The target is a YraN family protein from Acetobacter, or possibly one domain of it. Its binding site combines a helix, a neighboring strand and nearby loops, and the binder is a nanobody.

Target sequence: MQRTSHLASRSERGRIAWQSGVNAESVAEQALLSHGWTILLRRARTPAGEIDLVALKDGRLSFIEVKKRQTHTLAVQSISERQRIRIMNGAELLLASHPQWDYDSVAFDVIVVDASNTARRIRDVFWQS

Starting nanobody: QVQLVESGGGLVQAGGSLRLSCAASRRLSSLAVSAWFRQAPGKEREFVAKISNLTGSTTYGDSVKGRFTISRDKGKNTVYLQMDSLKPEDTAVYYCAAAKRPNYGESESDYDYWGQGTQVTVSS

Predicted structure:
């Protein structure tokens, strides 16, 4: 099963691409909201670095990295080992400092925003030993 | 709600190796940290090792550092303890433990879920 899900239709691609000032994080946030996610944090700063979005839906707490790429396919391979470690360490710090968050499981996801500002979520992108 | 089941204990000669397994009834993504403790007869329960299921970061008790390795297989919801260079003083009941939230603690009160234990006996 493809681990990704479509958050917006491809037919909106051309209309959004010409807008200056539209950023990938805002597109990703709106896509998550439209699919019933609650945004807990945006651009969360930690000693280990910044986390783009923290979101919750149905007990699944996701730490999300947002990437802007020409196509969704090319972006799947864009998370470096260093960035992966940074995100996981940051997530652990945020969990420790937010005991009020009520969740059943933790996930690490990537949202890819392509040139048409179409967002696609790629689930469980991090392998942990 | 979470069940932890240890296996892999047994009798082994000094200098030998064993690998303990701890199977969890829920995905490790719902358990931020897993740990091993042990209890020798007449002694208090002692911290052995822990692993963050989020980051993979590990911590070891001083008496086992360099000889034991904790690891996990998220696909099998299983945490392992590889025990090498075993000594008679490693003889104990070994317990698997887990906590839902990060706690970084080495005290048994820091853990929410416990297995029933598996016996390891190291003979000279």
């Amino acid at each position: 099963m493809q681990r990704t899900s479509h958050l917006a239709s491809r037919s909106e691609r051309g209309r959004i691409a010409w807008q200056s000032g539209v950023n990938a994080e805002s597109v990703a946030e709106q896509a998550l909201l439209s699919h019933g996610w609650t945004i807990l944090l945006r651009r969360a700063r930690t000693p280990a670095g910044e986390i783009d979005l923290v979101a919750l839906k149905d007990g699944r707490l996701s730490f999300i990295e947002v990437k802007k790429r020409q196509t969704h396919t090319l972006a799947v391979q864009s998370i470096s080992e260093r960035q992966r470690i940074r995100i996981m360490n940051g997530a652990e710090l945020l969990l420790a400092s937010h005991p009020q968050w009520d969740y059943d499981s933790v996930a690490f996801d990537v949202i890819v925003v392509d040139a048409s500002n179409t967002a696609r979520r790629i689930r469980d992108v991090f392998w942990q030993s | 709600q979470v069940q932890l089941v240890e296996s892999g204990g047994g009798l082994v000669q000094a200098g030998g190796s064993l690998r303990l397994s701890c199977a969890a009834s829920r995905r490790l993504s719902s358990l931020a940290v897993s740990a091993w403790f042990r209890q020798a007869p007449g002694k208090e329960r002692e911290f052995v090792a822990k692993i963050s299921n989020l980051t993979g970061s590990t911590t070891y008790g001083d008496s086992v550092k360099g000889r034991f390795t904790i690891s996990r297989d998220k696909g099998k919801n299983t945490v392992y303890l590889q025990m090498d260079s075993l000594k008679p003083e490693d003889t104990a009941v070994y317990y698997c433990a887990a906590a839902k939230r990060p706690n970084y603690g080495e005290s048994e009160s820091d853990y929410d879920y416990w297995g029933q234990g598996t016996q390891v006996t190291v003979s000279s």

Every structure and effect described here comes from computer prediction, not from measurement. Residues are numbered sequentially along each chain, not by an antibody scheme. Each candidate edits the template, meaning the best design so far.

## Candidate 1: CDR3

The binder's Arg101 hydrogen-bonds to the backbone of target Trp101, and its Pro102 rests on target Glu92 and Leu95. If the template acquires R101F/P102G, which way does predicted binding move?

Sharply downward, with no reliable binding mode. Phenylalanine's side chain cannot donate a hydrogen bond, and glycine may loosen the loop, but either edit could be responsible.

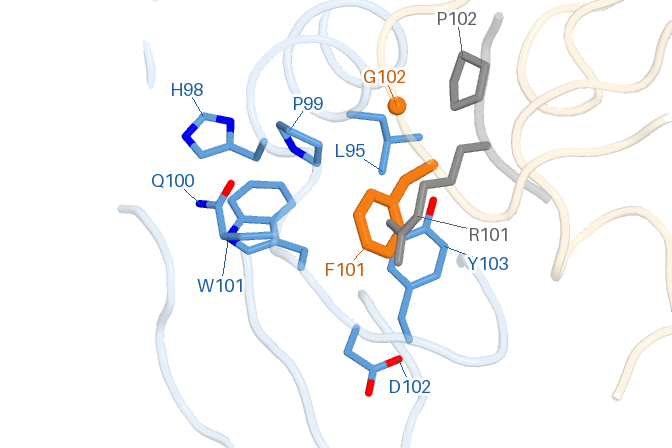
R101F/P102G near target Leu95, Trp101 and Tyr103, with old side chains gray, new ones orange and target residues blue. These views use one predicted model apiece and draw its polar contacts as dashes; a bond that most other predictions lack is treated as absent in the text.

## Candidate 2: CDR3

The binder's Tyr111 has no steady contact with the target. Is Y111F a predicted improvement or a regression?

An improvement, and it becomes the template. Phe111 makes no steady contact either, although binder Ser30 gains a hydrogen bond to the backbone of target Asp104, and framework Lys74 meets target Ser129. Any effect of removing the hydroxyl is presumably indirect.

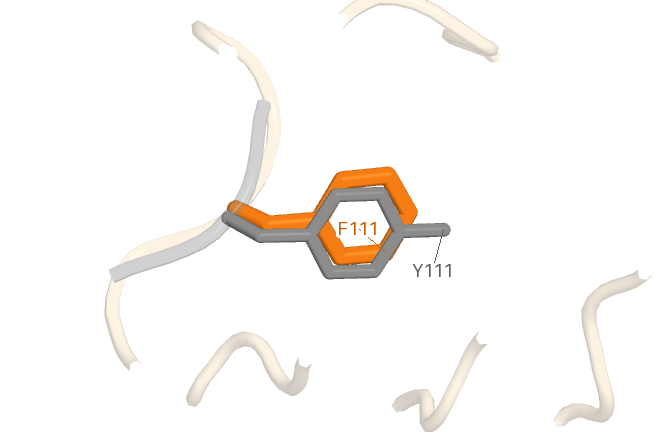
Y111F, with no target residue near enough to draw.

## Candidate 3: CDR2

The binder's Leu54 lies against target Glu92 and Val106. Would L54I give a better hit against the target?

Yes, a predicted improvement, and the edit is kept. Ile54 touches target Glu92 and Leu95, while binder Lys74 loses a contact with target Trp127. Isoleucine is similarly hydrophobic but branches closer to the backbone, a shape that may suit this largely nonpolar patch.

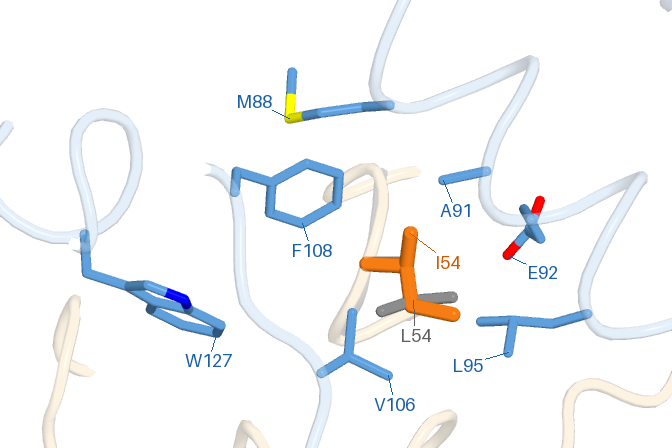
L54I among target Met88, Glu92, Leu95, Val106 and Trp127.

## Candidate 4: CDR1 and CDR2

The binder's Ala32 makes no steady contact, while its Ser52 hydrogen-bonds to target Glu92. Is the binder expected to be worse after A32L/S52T?

No, it is predicted to bind better, and both edits carry forward. Leu32 reaches target Tyr103 and Val106, and Thr52 keeps the hydrogen bond while also packing against Glu92. Binder Ile54 trades target Glu92 and Leu95 for Met88 and Trp127. Binder Thr55 gains a hydrogen bond to Glu92, though binder Lys100 loses one to the Tyr103 backbone. The added carbon probably fills gaps, but neither edit can be credited alone.

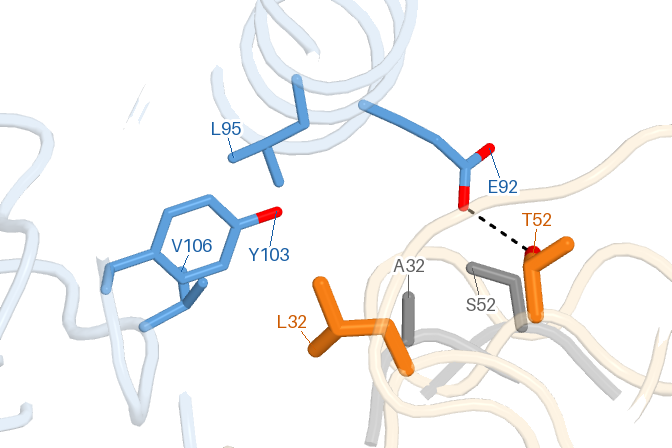
A32L/S52T beside target Glu92, Leu95, Tyr103 and Val106.

## Candidate 5: CDR3

The binder's Pro102 now sits against target Leu95. Does P102T improve predicted binding?

No, it makes it worse. Thr102 only grazes target Glu92, Leu95 and Ala96. A hydroxyl is probably a poor match for this mostly nonpolar stretch of helix.

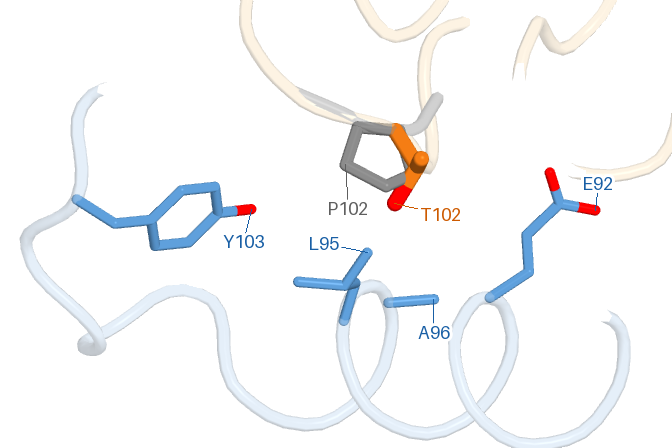
P102T facing target Glu92, Leu95 and Ala96.

## Candidate 6: CDR1

The binder's Leu28 just brushes target Trp127. Is L28V likely to gain or lose affinity?

It is likely to lose a great deal. Val28 has no steady contact, and binder Ser29 loses its backbone hydrogen bond to target Val106. Binder Lys74 leaves target Trp127, and binder Arg101 loses its bond to the target's Tyr103 backbone, although binder Pro102 picks up target Ala96. The shorter side chain may let CDR1 slip away from the target's strand.

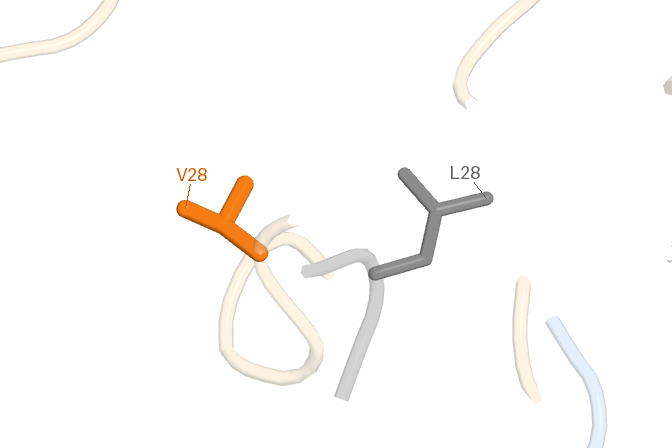
L28V, with no target residue within drawing range.

## Candidate 7: CDR1

The template still has Leu28, in faint contact with target Trp127. If it acquires L28Y, where does predicted binding go?

Downward. Tyr28 does pack against Trp127, and binder Ile54 regains target Glu92, but binder Thr55 loses target Met88 and binder Lys74 loses Trp127. The ring reaches its partner, yet accommodating it or its hydroxyl may cost contacts elsewhere.

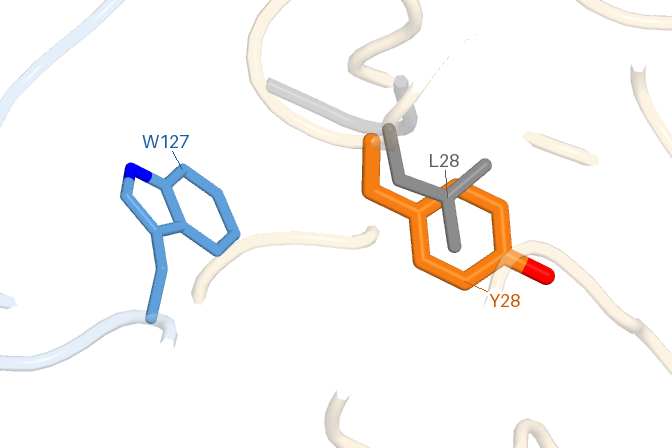
L28Y next to target Trp127.

## Candidate 8: CDR2

The binder's Thr55 nestles against target Met88, Asn89 and Glu92, and hydrogen-bonds to Glu92. Is T55D an improvement or a regression in predicted binding?

A severe regression, with no dependable placement on the target. Aspartate replaces a hydrogen-bond donor with a negative charge, which Glu92 probably repels.

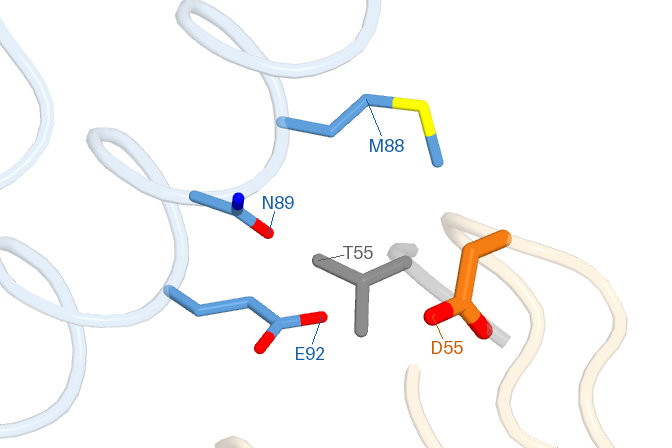
T55D by target Met88, Asn89 and Glu92.

## Candidate 9: CDR2 and CDR3

Binder Thr55 holds target Met88, Asn89 and Glu92. Binder Arg101 bonds to the backbone of target Trp101 and Tyr103 and leans on Tyr103. Would T55K/R101V improve on the template?

No, it is a major predicted setback, and the complex becomes uncertain. Lysine complements Glu92 in charge but may be too long here, while valine lacks arginine's reach and donors. Their effects cannot be separated.

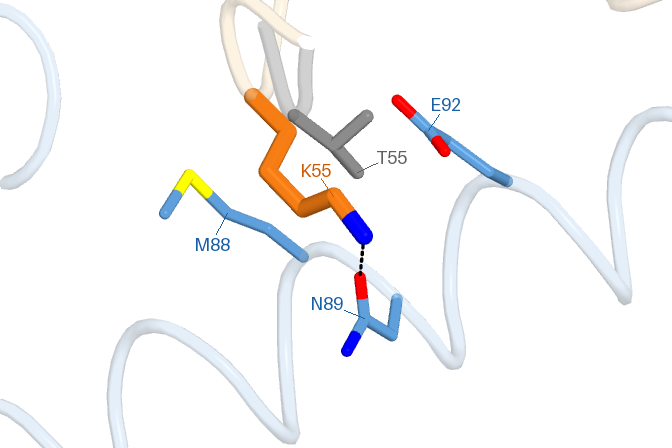
T55K, one edit of the pair, near target Met88, Asn89 and Glu92.

## Candidate 10: CDR2 and CDR3

Binder Thr55 still grips the target helix around Glu92, and binder Arg101 the target loop around Tyr103. Is the binder worse after T55S/R101S?

Yes, it is predicted to bind far worse, without a convincing docked arrangement. Serine keeps the hydroxyl at 55 but drops a methyl group, and it is much shorter than arginine at 101. Either loss could matter.

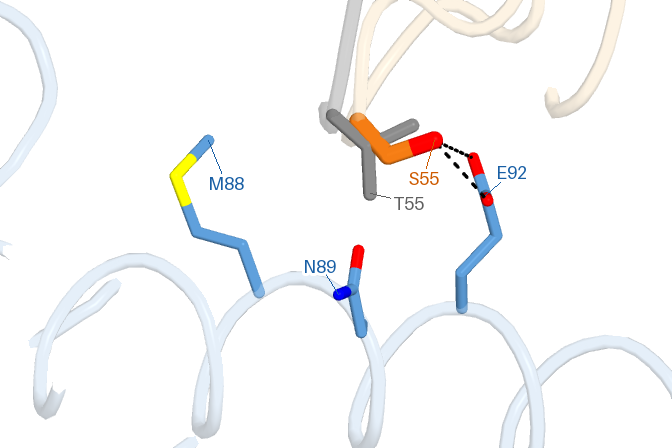
The T55S edit alongside target Met88, Asn89 and Glu92.

## Candidate 11: CDR1 and CDR2

The binder's Arg26 has no steady contact, and its Ile54 fits against target Met88, Phe108 and Trp127. Does R26Y/I54W improve predicted binding?

No, it makes it much worse. Tyr26 skims target Asp104 and Ser105, while Trp54 keeps isoleucine's partners and adds target Ala91, Glu92, Leu95 and Val106. Despite other gains, including a salt bridge from binder Arg27 to target Asp124, binder Ser29 and Ser30 lose their bonds to the target backbone, and binder Leu32 leaves target Tyr103. The bulky tryptophan may pry CDR1 away, though R26Y could also contribute.

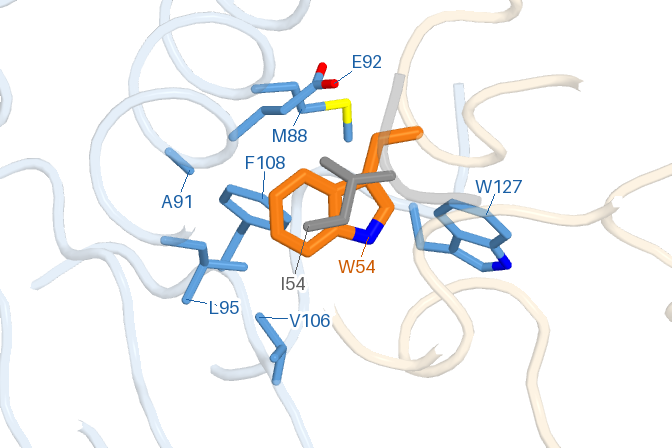
I54W surrounded by target Met88, Glu92, Leu95, Val106, Phe108 and Trp127.

## Candidate 12: CDR1 and CDR3

Binder Leu28 lightly touches target Trp127, and binder Pro102 rests on target Leu95. Is L28F/P102V likely to gain or lose affinity?

It is likely to gain, and it becomes the template. Phe28 packs against Trp127, and Val102 covers target Glu92, Leu95 and Ala96, although binder Lys100 loses a salt bridge to target Asp104. The new residues resemble the tyrosine and threonine tried earlier but lack hydroxyls, suggesting that nonpolar contact suits these spots. Each edit's share is unknown.

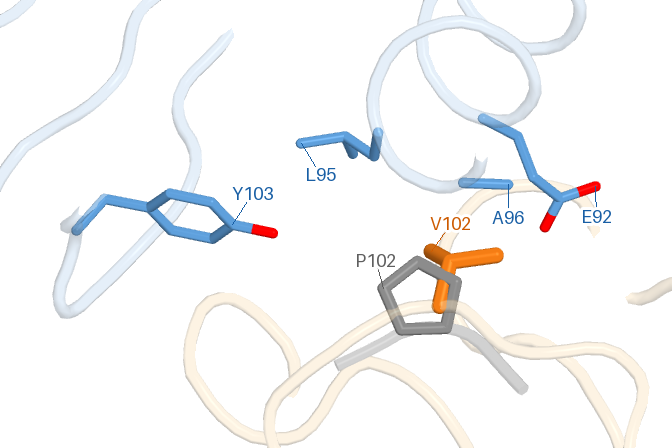
P102V against target Glu92, Leu95 and Ala96.

## Candidate 13: CDR3

The binder's Arg101 lies on target Tyr103 and hydrogen-bonds to its backbone. With R101H, which way does predicted binding move?

Downward. His101 keeps the packing but not the hydrogen bond, and binder Thr55 loses target Met88. Histidine is probably too short to do both of arginine's jobs.

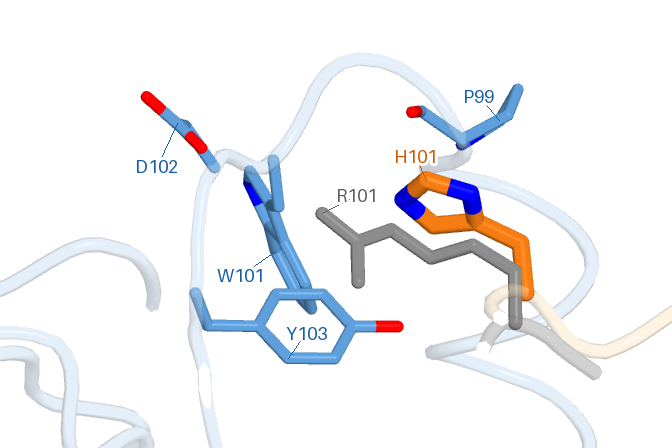
R101H near target Trp101, Asp102 and Tyr103.

## Candidate 14: CDR1

Binder Phe28 contacts target Trp127, and binder Leu32 contacts target Tyr103 and Val106. Is F28Y/L32V an improvement or a regression?

A large predicted regression. Tyr28 has no steady contact, and Val32 scarcely reaches Val106. Binder Ser30 loses its bond to target Asp104, and binder Ile54 leaves Trp127. New salt bridges from binder Lys100 and Arg101 to target Asp104 and Asp102, respectively, do not compensate. Weaker CDR1 packing is the likely cause, through either edit or both.

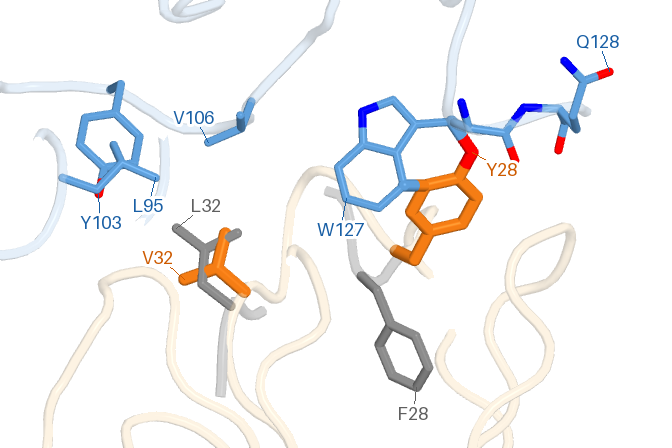
F28Y/L32V with target Tyr103, Val106 and Trp127.

## Candidate 15: CDR2 and CDR3

Binder Thr55 contacts target Met88, Asn89 and Glu92, while binder Arg101 holds target Tyr103. Would T55H/R101W make a better hit?

No, it is a steep predicted setback, with no trustworthy bound structure. The rings may fit poorly where a compact threonine and a flexible arginine sat, but neither edit is isolated here.

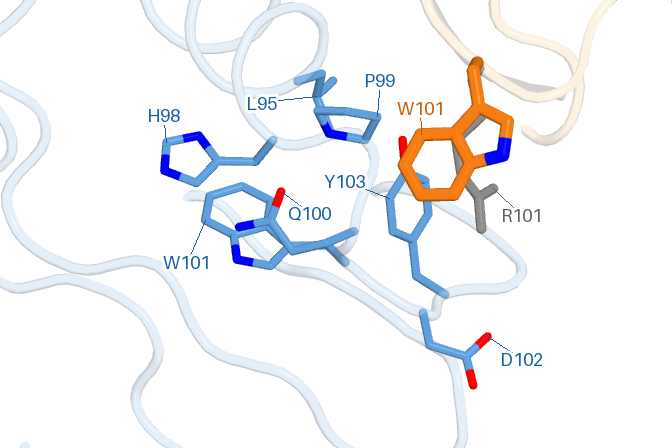
R101W overlaid on the template's pose, near target Trp101, Asp102 and Tyr103.

## What the target wants

The best design is candidate 12, carrying L28F/A32L/S52T/L54I/P102V/Y111F. It has a confidently modelled interface and is predicted to bind far better than the starting nanobody.

Final sequence: QVQLVESGGGLVQAGGSLRLSCAASRRFSSLLVSAWFRQAPGKEREFVAKITNITGSTTYGDSVKGRFTISRDKGKNTVYLQMDSLKPEDTAVYYCAAAKRVNYGESESDFDYWGQGTQVTVSS

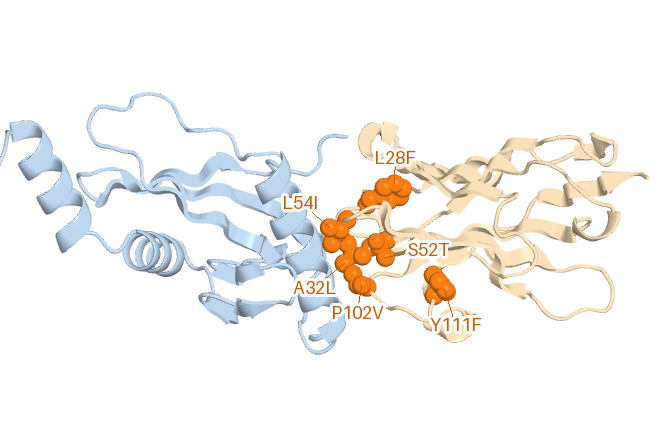
The final complex, with the target pale blue, the binder pale orange and side chains that differ from the start as orange spheres.

The predictions favor well-fitted nonpolar side chains on the binder: Phe28 against target Trp127, Leu32 against Tyr103 and Val106, Ile54 against Met88, Phe108 and Trp127, and Val102 on the helix near Leu95. Phe28, Leu32 and Val102 each arrived with another edit, so their individual value is less certain. Binder Phe111 is favored without any steady contact.

The favored polar anchors are binder Thr52 and Thr55, donating hydrogen bonds to target Glu92, and binder Arg101, reaching the Tyr103 backbone. Binder Ser29 and Ser30 hold the target backbone at Val106 and Asp104.

The predictions argue against a negative charge at binder position 55, valine or tyrosine at 28, threonine at 102 and replacing Arg101. More tentatively, they disfavor a shorter side chain at 32 and a bulky one at 54. Extra contacts and salt bridges do not appear to pay when CDR1 loses its hold on the target backbone.